Designing a minibinder for peptidylprolyl isomerase from Emiliania huxleyi

Target sequence: GLAFLEANAEAEGVVVLPSGLQYRALAHGGGETSPAVDSPIEVSWEGFTAAAFNATPRGAPFYSTYAGDGPMPLTPQEGVSAWEEALTLMGEGDRWELFVPAQLGYGEDGMEGVVEKGEALVYVLELAVIE

Starting binder: MKKKRRKVYNILRRFKNRKKRRLVASDFEEFLEIYKDELKDVSEEEVKKYFDEYMLVTGYYDD

Here is the predicted structure of the unmutated complex.
């Protein structure tokens, strides 16, 4: 986990936030406002373990809205801490890669069947709609 | 389809607020039983899918 994030912090385009969350913007939607933590939004996303994201070829995401039922309705505060922080910084139509230390994701214990203890996560997160 | 997901998520928000501890996979059976009347128009397979999706987004709390 930490080795991945340390190396990734030096990658081109990556911004490291004070929380330890790292991101790289993939697309800008042109929106000038960001949602509040309790604002209803729709998000499209994929989740990867850091190991899967770094694999050659890249491993499968553990979840993808792009392969499923479309954008997910929620509020930023319902998501893991990394999502809450990122979504309130994003505008409608933005798509970011999030590089997430375990404490800002599912916690140091991880989530069985998804991510192991201490392993970092990578999300591709798109703020599709601010409702 | 989107309407059913929104419905299940709204019910899950109420369930999560009741529990005051982390949700775990075995909570699914209790969720179905408590809210069976509200969920009768959604197949159990779809309810399970949306339950699992919601847990991936909200995360687990470790007690």
């Amino acid at each position: 986990g930490l080795a991945f994030l340390e190396a990734n912090a030096e990658a081109e385009g990556v911004v490291v936030l004070p929380s330890g969350l790292q991101y790289r913007a993939l697309a800008h939607g042109g929106g000038e406002t960001s949602p509040a933590v309790d604002s209803p939004i729709e998000v499209s996303w994929e989740g990867f373990t850091a190991a899967a994201f770094n694999a050659t070829p890249r491993g499968a995401p553990f979840y993808s809205t792009y392969a499923g039922d479309g954008p997910m309705p929620l509020t930023p505060q319902e998501g893991v801490s990394a999502w809450e922080e990122a979504l309130t910084l994003m505008g409608e139509g933005d798509r970011w890669e999030l590089f997430v230390p375990a404490q800002l994701g599912y916690g140091e214990d991880g989530m069985e069947g998804v991510v192991e203890k201490g392993e970092a996560l990578v999300y591709v997160l798109e703020l599709a709609v601010i409702e | 389809m989107k309407k059913k997901r929104r419905k299940v998520y709204n019910i899950l928000r109420r369930f999560k607020n009741r529990k005051k501890r982390r949700l775990v996979a075995s909570d699914f059976e209790e969720f179905l039983e408590i809210y069976k009347d509200e969920l009768k128009d959604v197949s159990e397979e779809e309810v399970k899918k949306y339950f699992d999706e919601y847990m991936l987004v909200t995360g687990y709390y470790d007690d």

All structures and binding effects here are computed, not measured, and may be mistaken.

1. What does R5Q+Y9F+Y50H do to the starting binder? Result: Predicted binding is essentially unchanged, so the start remains the current lead. In helix 1, Q5 gives up arginine's hydrogen bonds to the backbone of target G70 and P71, while F9 rests against target M72 and P73 as tyrosine did. Position 50, in helix 3, still only grazes target D69. A new salt bridge from binder K2 to target E42 may offset the loss.

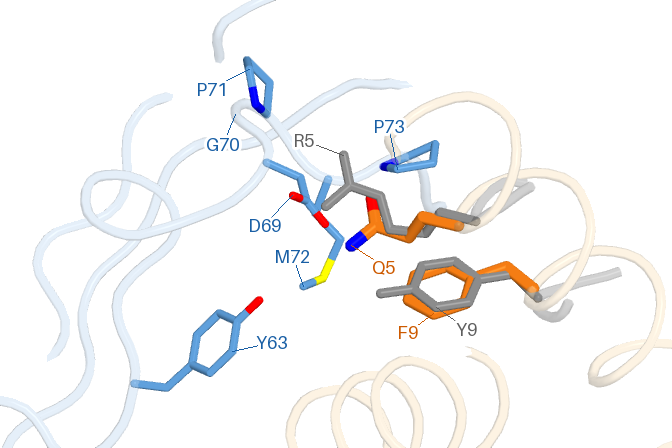
R5Q and Y9F beside target D69, G70, P71, M72 and P73, with old side chains gray, new ones orange and target residues blue. Only one of the repeated predictions is pictured each time, with dashes for its possible hydrogen bonds; the description keeps to bonds found in a majority of the models.

2. How does Y50D+E53M, in helix 3, compare? Result: The mutant is less likely to bind, by the model. M53 adds contact with target W45 but cannot keep glutamate's hydrogen bond to target Y63. D50 makes no lasting contact, and its negative charge may be unwelcome near target D69.

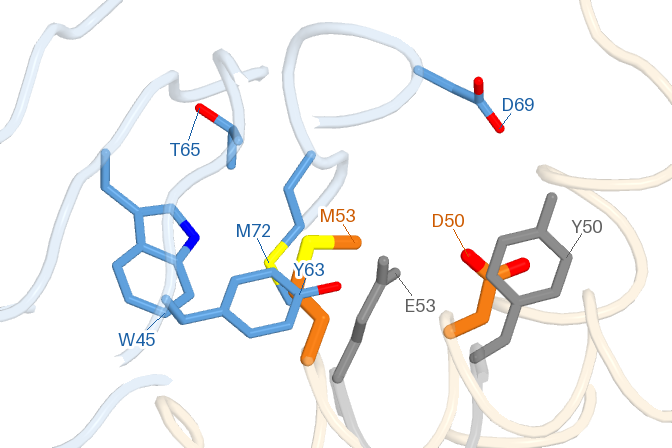
E53M and Y50D with target W45, Y63, D69 and M72.

3. What follows from R5F+K49R+L56E? Result: These mutations are predicted to weaken binding greatly. The model cannot place the binder reliably, so only the old contacts offer clues. R5 hydrogen-bonded to the target backbone, and in helix 3, K49 paired with target D69 while L56 lay against target F62 and Y63. A charged glutamate plausibly suits that aromatic patch poorly.

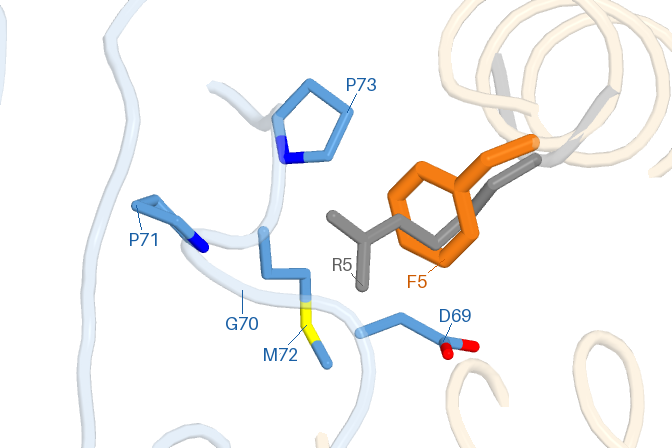
R5F, overlaid on the earlier pose, with target D69 through P73.

4. And Y50R+Y60F? Result: Binding becomes far less likely, by the model, and again no dependable pose emerges. Y50 only brushed target D69, and Y60, in the loop after helix 3, had no regular partner, so the contacts do not explain the drop.

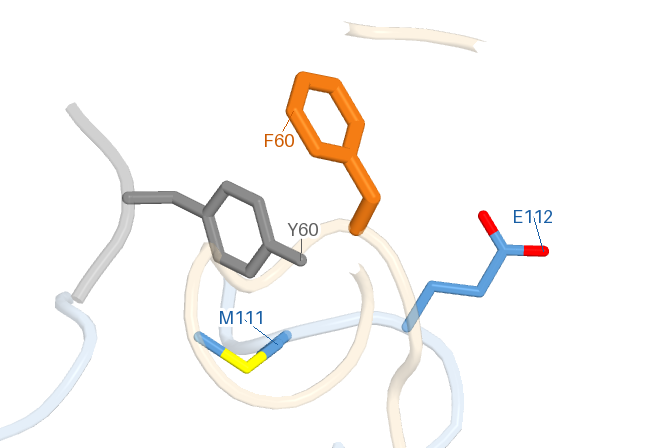
Y60F, overlaid on the earlier pose, with target M111 and E112.

5. What does Y60K do alone? Result: It is predicted to strengthen binding, and the mutant becomes the current lead. Where tyrosine was idle, lysine lies against target V80 and forms a salt bridge with target E84. A flexible carbon chain with a positive tip seems to suit this pairing of nonpolar and acidic neighbors. Binder K2 also pairs with target E42.

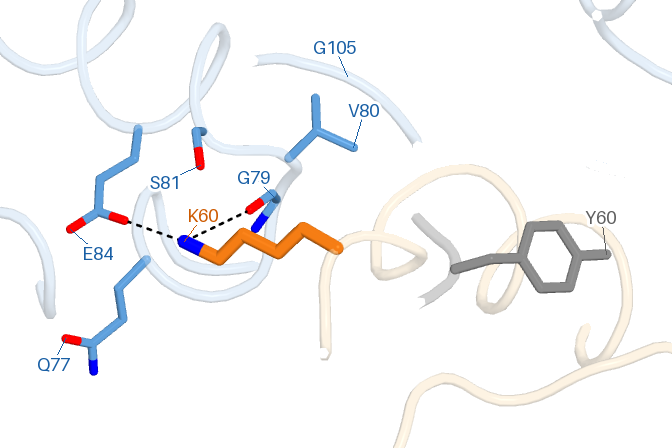
Y60K, with the old binder overlaid on the new pose, near target Q77, V80 and E84.

6. How does the current lead respond to Y9A+Y50L+K60D? Result: By the model, it becomes much less likely to bind. D60 loses target V80 and E84, and probably repels the latter. A9 no longer reaches target M72, L50 cannot make the hydrogen bond that Y50 now offers target D69, and the binder settles in a different position.

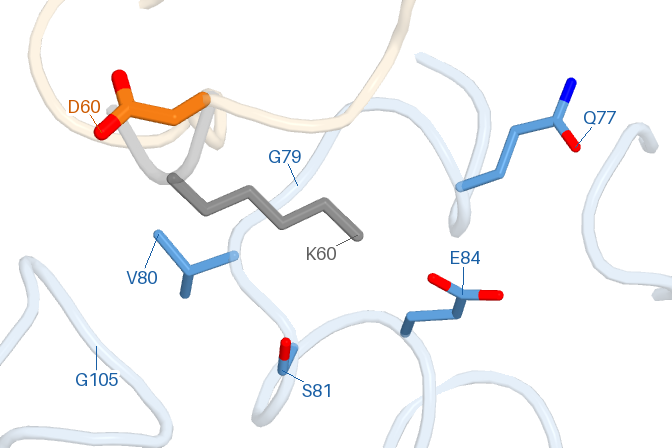
K60D with target Q77, V80 and E84.

7. What about R5L+G59L? Result: A large weakening of binding is predicted. L5 keeps target P73 but loses arginine's backbone hydrogen bonds. L59, in the loop after helix 3, meets target M111, yet binder L56 and V57 let go of target F62 and L74, respectively. The added bulk may unseat the helix end.

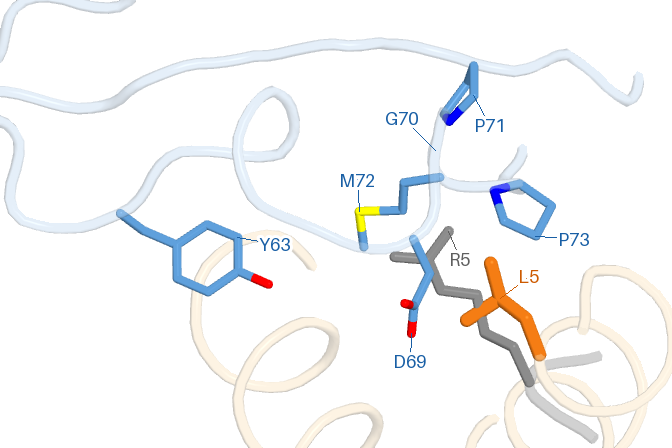
R5L with target G70, P71, M72 and P73.

8. Does R5H+M55L change the prediction? Result: Yes, it is predicted to weaken binding. The shorter H5 retains only target P73, and binder R13 and R22 lose hydrogen bonds to the target backbone. Position 55, in helix 3, skims target M111 either way, which makes R5H the likelier cause.

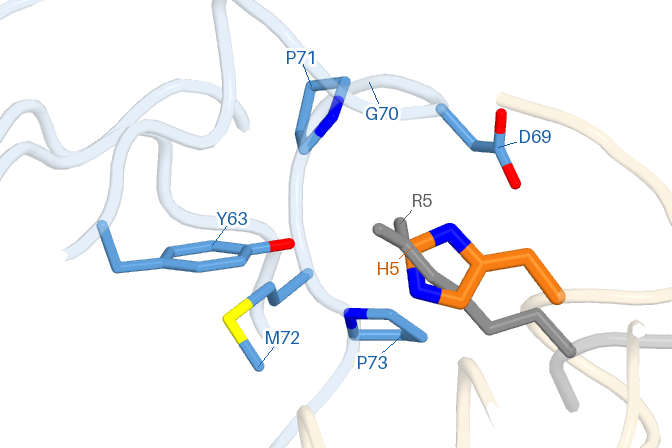
R5H with target D69 through P73.

9. What happens with R5H+R22L+E53K? Result: The model rates this mutant less likely to bind. H5 manages a hydrogen bond to the backbone of target P71, but L22, in a loop, loses arginine's bonds to the backbone of target Y106 and G110. K53 trades the hydrogen bond to target Y63 for a salt bridge with target D69. The binder also moves, blurring each mutation's role.

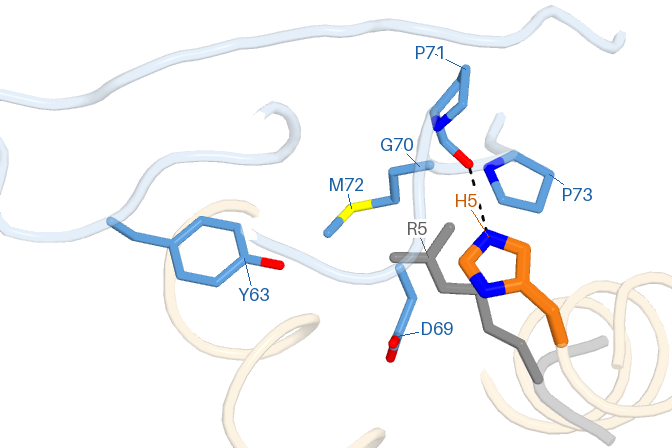
R5H with target D69, P71 and P73.

10. What is the effect of E53W? Result: Predicted binding stays about level, and the current lead is kept. The broad ring spreads over target W45, Y63, M72, P73 and L74. That coverage may just repay the lost hydrogen bond to target Y63 and those lost by binder R13 and R22.

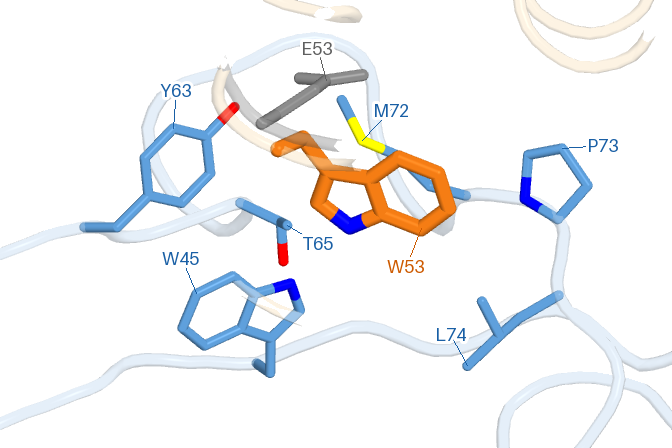
E53W with target W45, Y63, M72, P73 and L74.

11. How does R22M+L56W fare? Result: It is far less likely to bind, by the model. W56 leaves target Y63, reaches target W45, M111 and V114, and keeps its backbone hydrogen bond to target Y106. M22 cannot reproduce arginine's hydrogen bonds. Either that loss or crowding by tryptophan could be responsible.

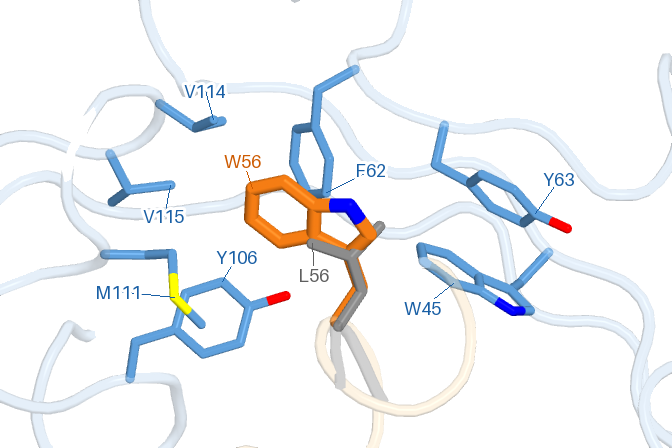
L56W with target W45, F62, Y63, Y106, M111 and V114.

12. What comes of V57A+Y61P? Result: The pair is predicted to strengthen binding and is carried forward. Near the end of helix 3, A57 gives up target W45 and L74 but keeps target M72, W83 and the backbone hydrogen bond to target V80. Binder L56 now reaches target W45. In the following loop, P61 lies against target Y106 and G107, where tyrosine had no stable partner, and its ring may stiffen the chain. The two mutations' shares cannot be separated.

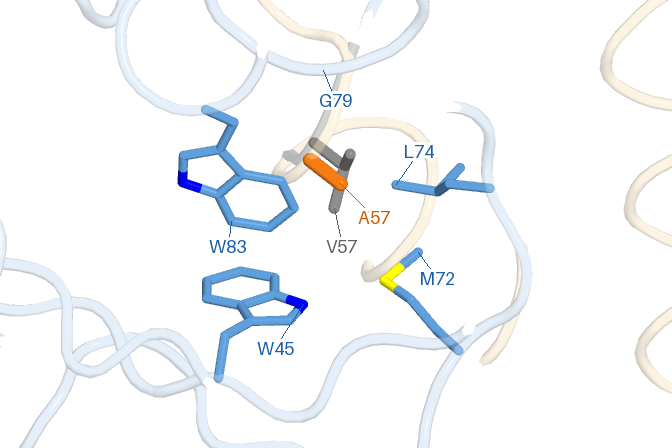
V57A with target W45, M72, L74 and W83.

13. What does T58K do at the end of helix 3? Result: This single mutation is predicted to weaken binding sharply. Lysine touches target E78, as threonine did, but forms no salt bridge. Meanwhile binder K60 loses target V80 and a hydrogen bond to the backbone of target Q77, and binder L56 loses target V114. The longer side chain apparently disturbs its neighbors.

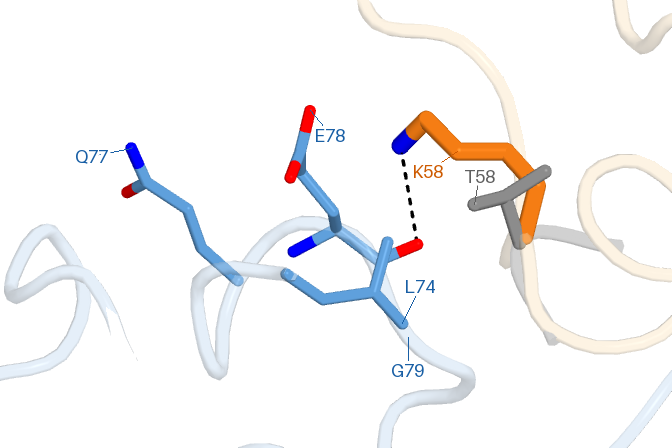
T58K with target L74, Q77, E78 and G79.

14. How does R5M+R13G+R22K compare? Result: Binding is less likely, by the model. M5 loses the hydrogen bonds to the backbone of target D69, G70 and P71, and G13, in helix 1, loses the salt bridge to target E78. K22 stays positive yet drops away from target Y106, G110 and M111, suggesting that charge alone cannot replace arginine's branched tip.

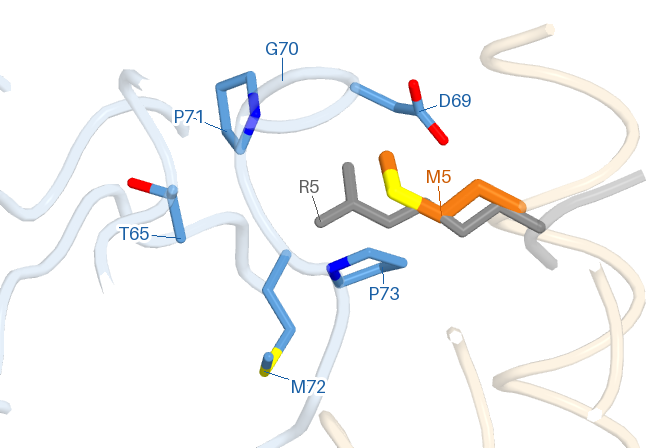
R5M with target D69 through P73.

15. And R22I+K60A? Result: The model predicts much weaker binding. I22 loses hold of the target, A60 forfeits target Q77, V80 and E84, and binder P61 leaves target Y106 and G107. Neither nonpolar replacement can supply the polar bonds that seem to secure these loops.

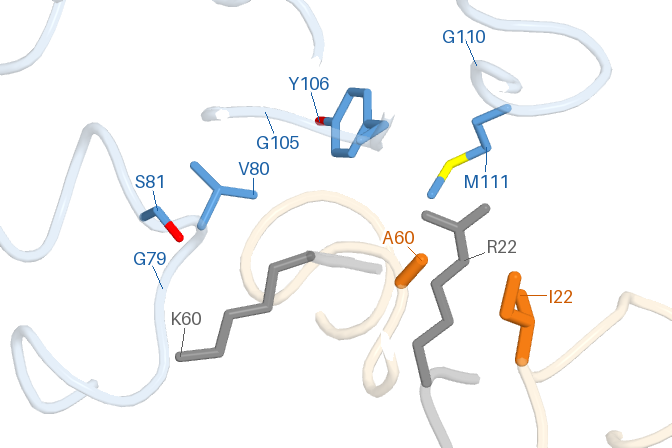
K60A and R22I with target V80, Y106, G110 and M111.

16. What does Y9I+F51Y+D52T bring? Result: The mutant is more likely to bind, by the model, and takes over as the current lead. I9 keeps target P73 and releases target M72, which binder Y54 now touches. In helix 3, position 51 stays off the interface, while T52 gains contact with target Y63. Removing a negative charge may also help against this acidic target, though no mutation is tested alone.

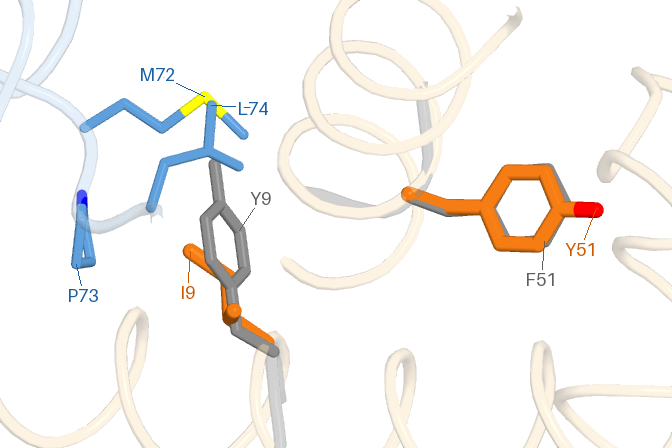
Y9I and F51Y with target M72, P73 and L74.

17. What follows from R5F+E53Y+K60H? Result: Together they are predicted to weaken binding substantially. F5 keeps target M72 and P73 but loses the backbone hydrogen bonds. Y53 adds target W45 and T65 while losing the hydrogen bond to target Y63. H60 keeps target V80 but not Q77 or E84. The added ring contacts seem not to repay the polar losses.

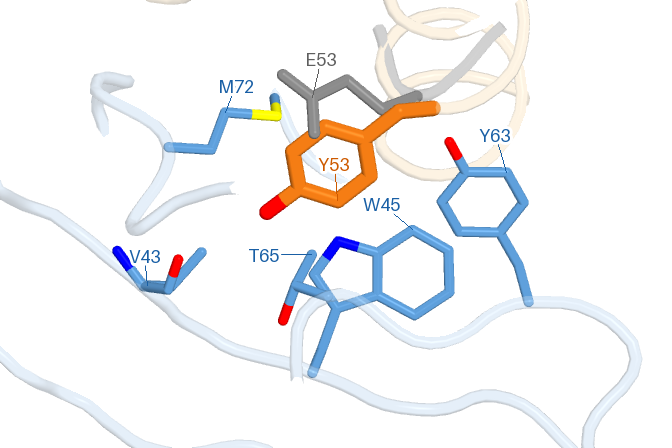
E53Y with target W45, Y63, T65 and M72.

18. What does K49R do by itself? Result: It makes binding far less likely, by the model. The salt bridge to target D69 survives, although binder K2 loses target E42 and binder R22 loses target M111. These distant changes do not clearly explain so large a drop.

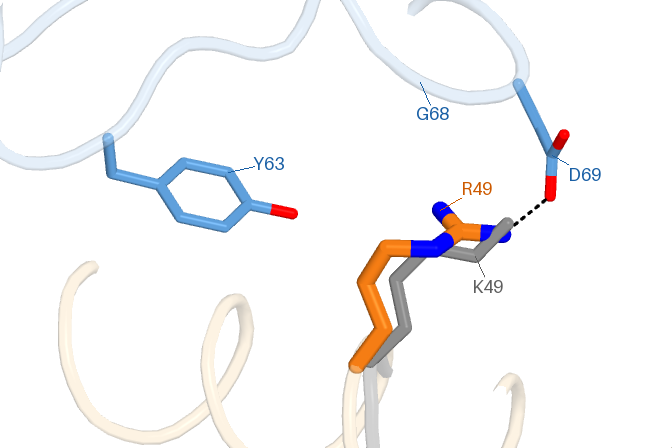
K49R with target Y63, G68 and D69.

The best design overall is mutant 16, which carries Y9I+F51Y+D52T+V57A+Y60K+Y61P. Its interface is modelled with confidence, and it is predicted to be far more likely to bind than the start.

Final binder: MKKKRRKVINILRRFKNRKKRRLVASDFEEFLEIYKDELKDVSEEEVKKYYTEYMLATGKPDD

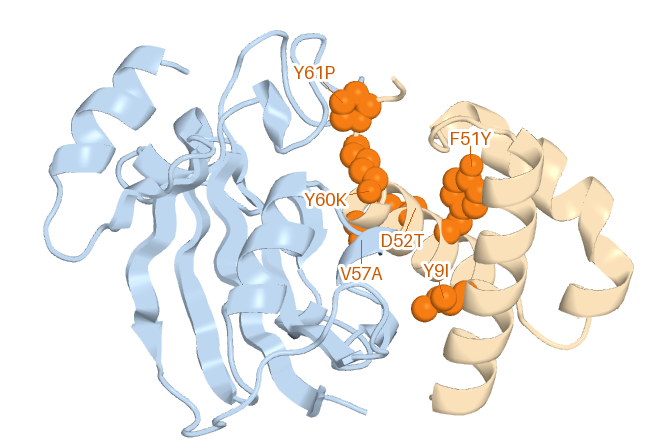
The final complex, with the target pale blue, the binder pale orange and side chains changed from the start shown as orange spheres.

The predictions favor a nonpolar center ringed by positive side chains. At the center, binder L56 and a small A57 cover target W45, F62, Y63, M72 and W83, and their backbone bonds to target Y106 and V80. Binder I9, T52 and P61 add compact contacts with target P73, Y63 and Y106, respectively. Position 53 accepts glutamate, which hydrogen-bonds to target Y63, or tryptophan, which covers more surface.

Around the rim, the clearest gain is lysine at binder position 60, facing target V80 and E84. Binder K2 and R6 meet target E42, binder R13 meets target E78, and binder K49 meets target D69. Arginines at binder positions 5 and 22 hydrogen-bond to target loop backbones and appear worth keeping, though neither is changed alone and one mutant tolerates Q5.

The predictions disfavor lysine at binder position 58, arginine at 49 and, less certainly, trading the rim's polar bonds for nonpolar bulk. Neither extra contact nor a preserved charge guarantees stronger predicted binding.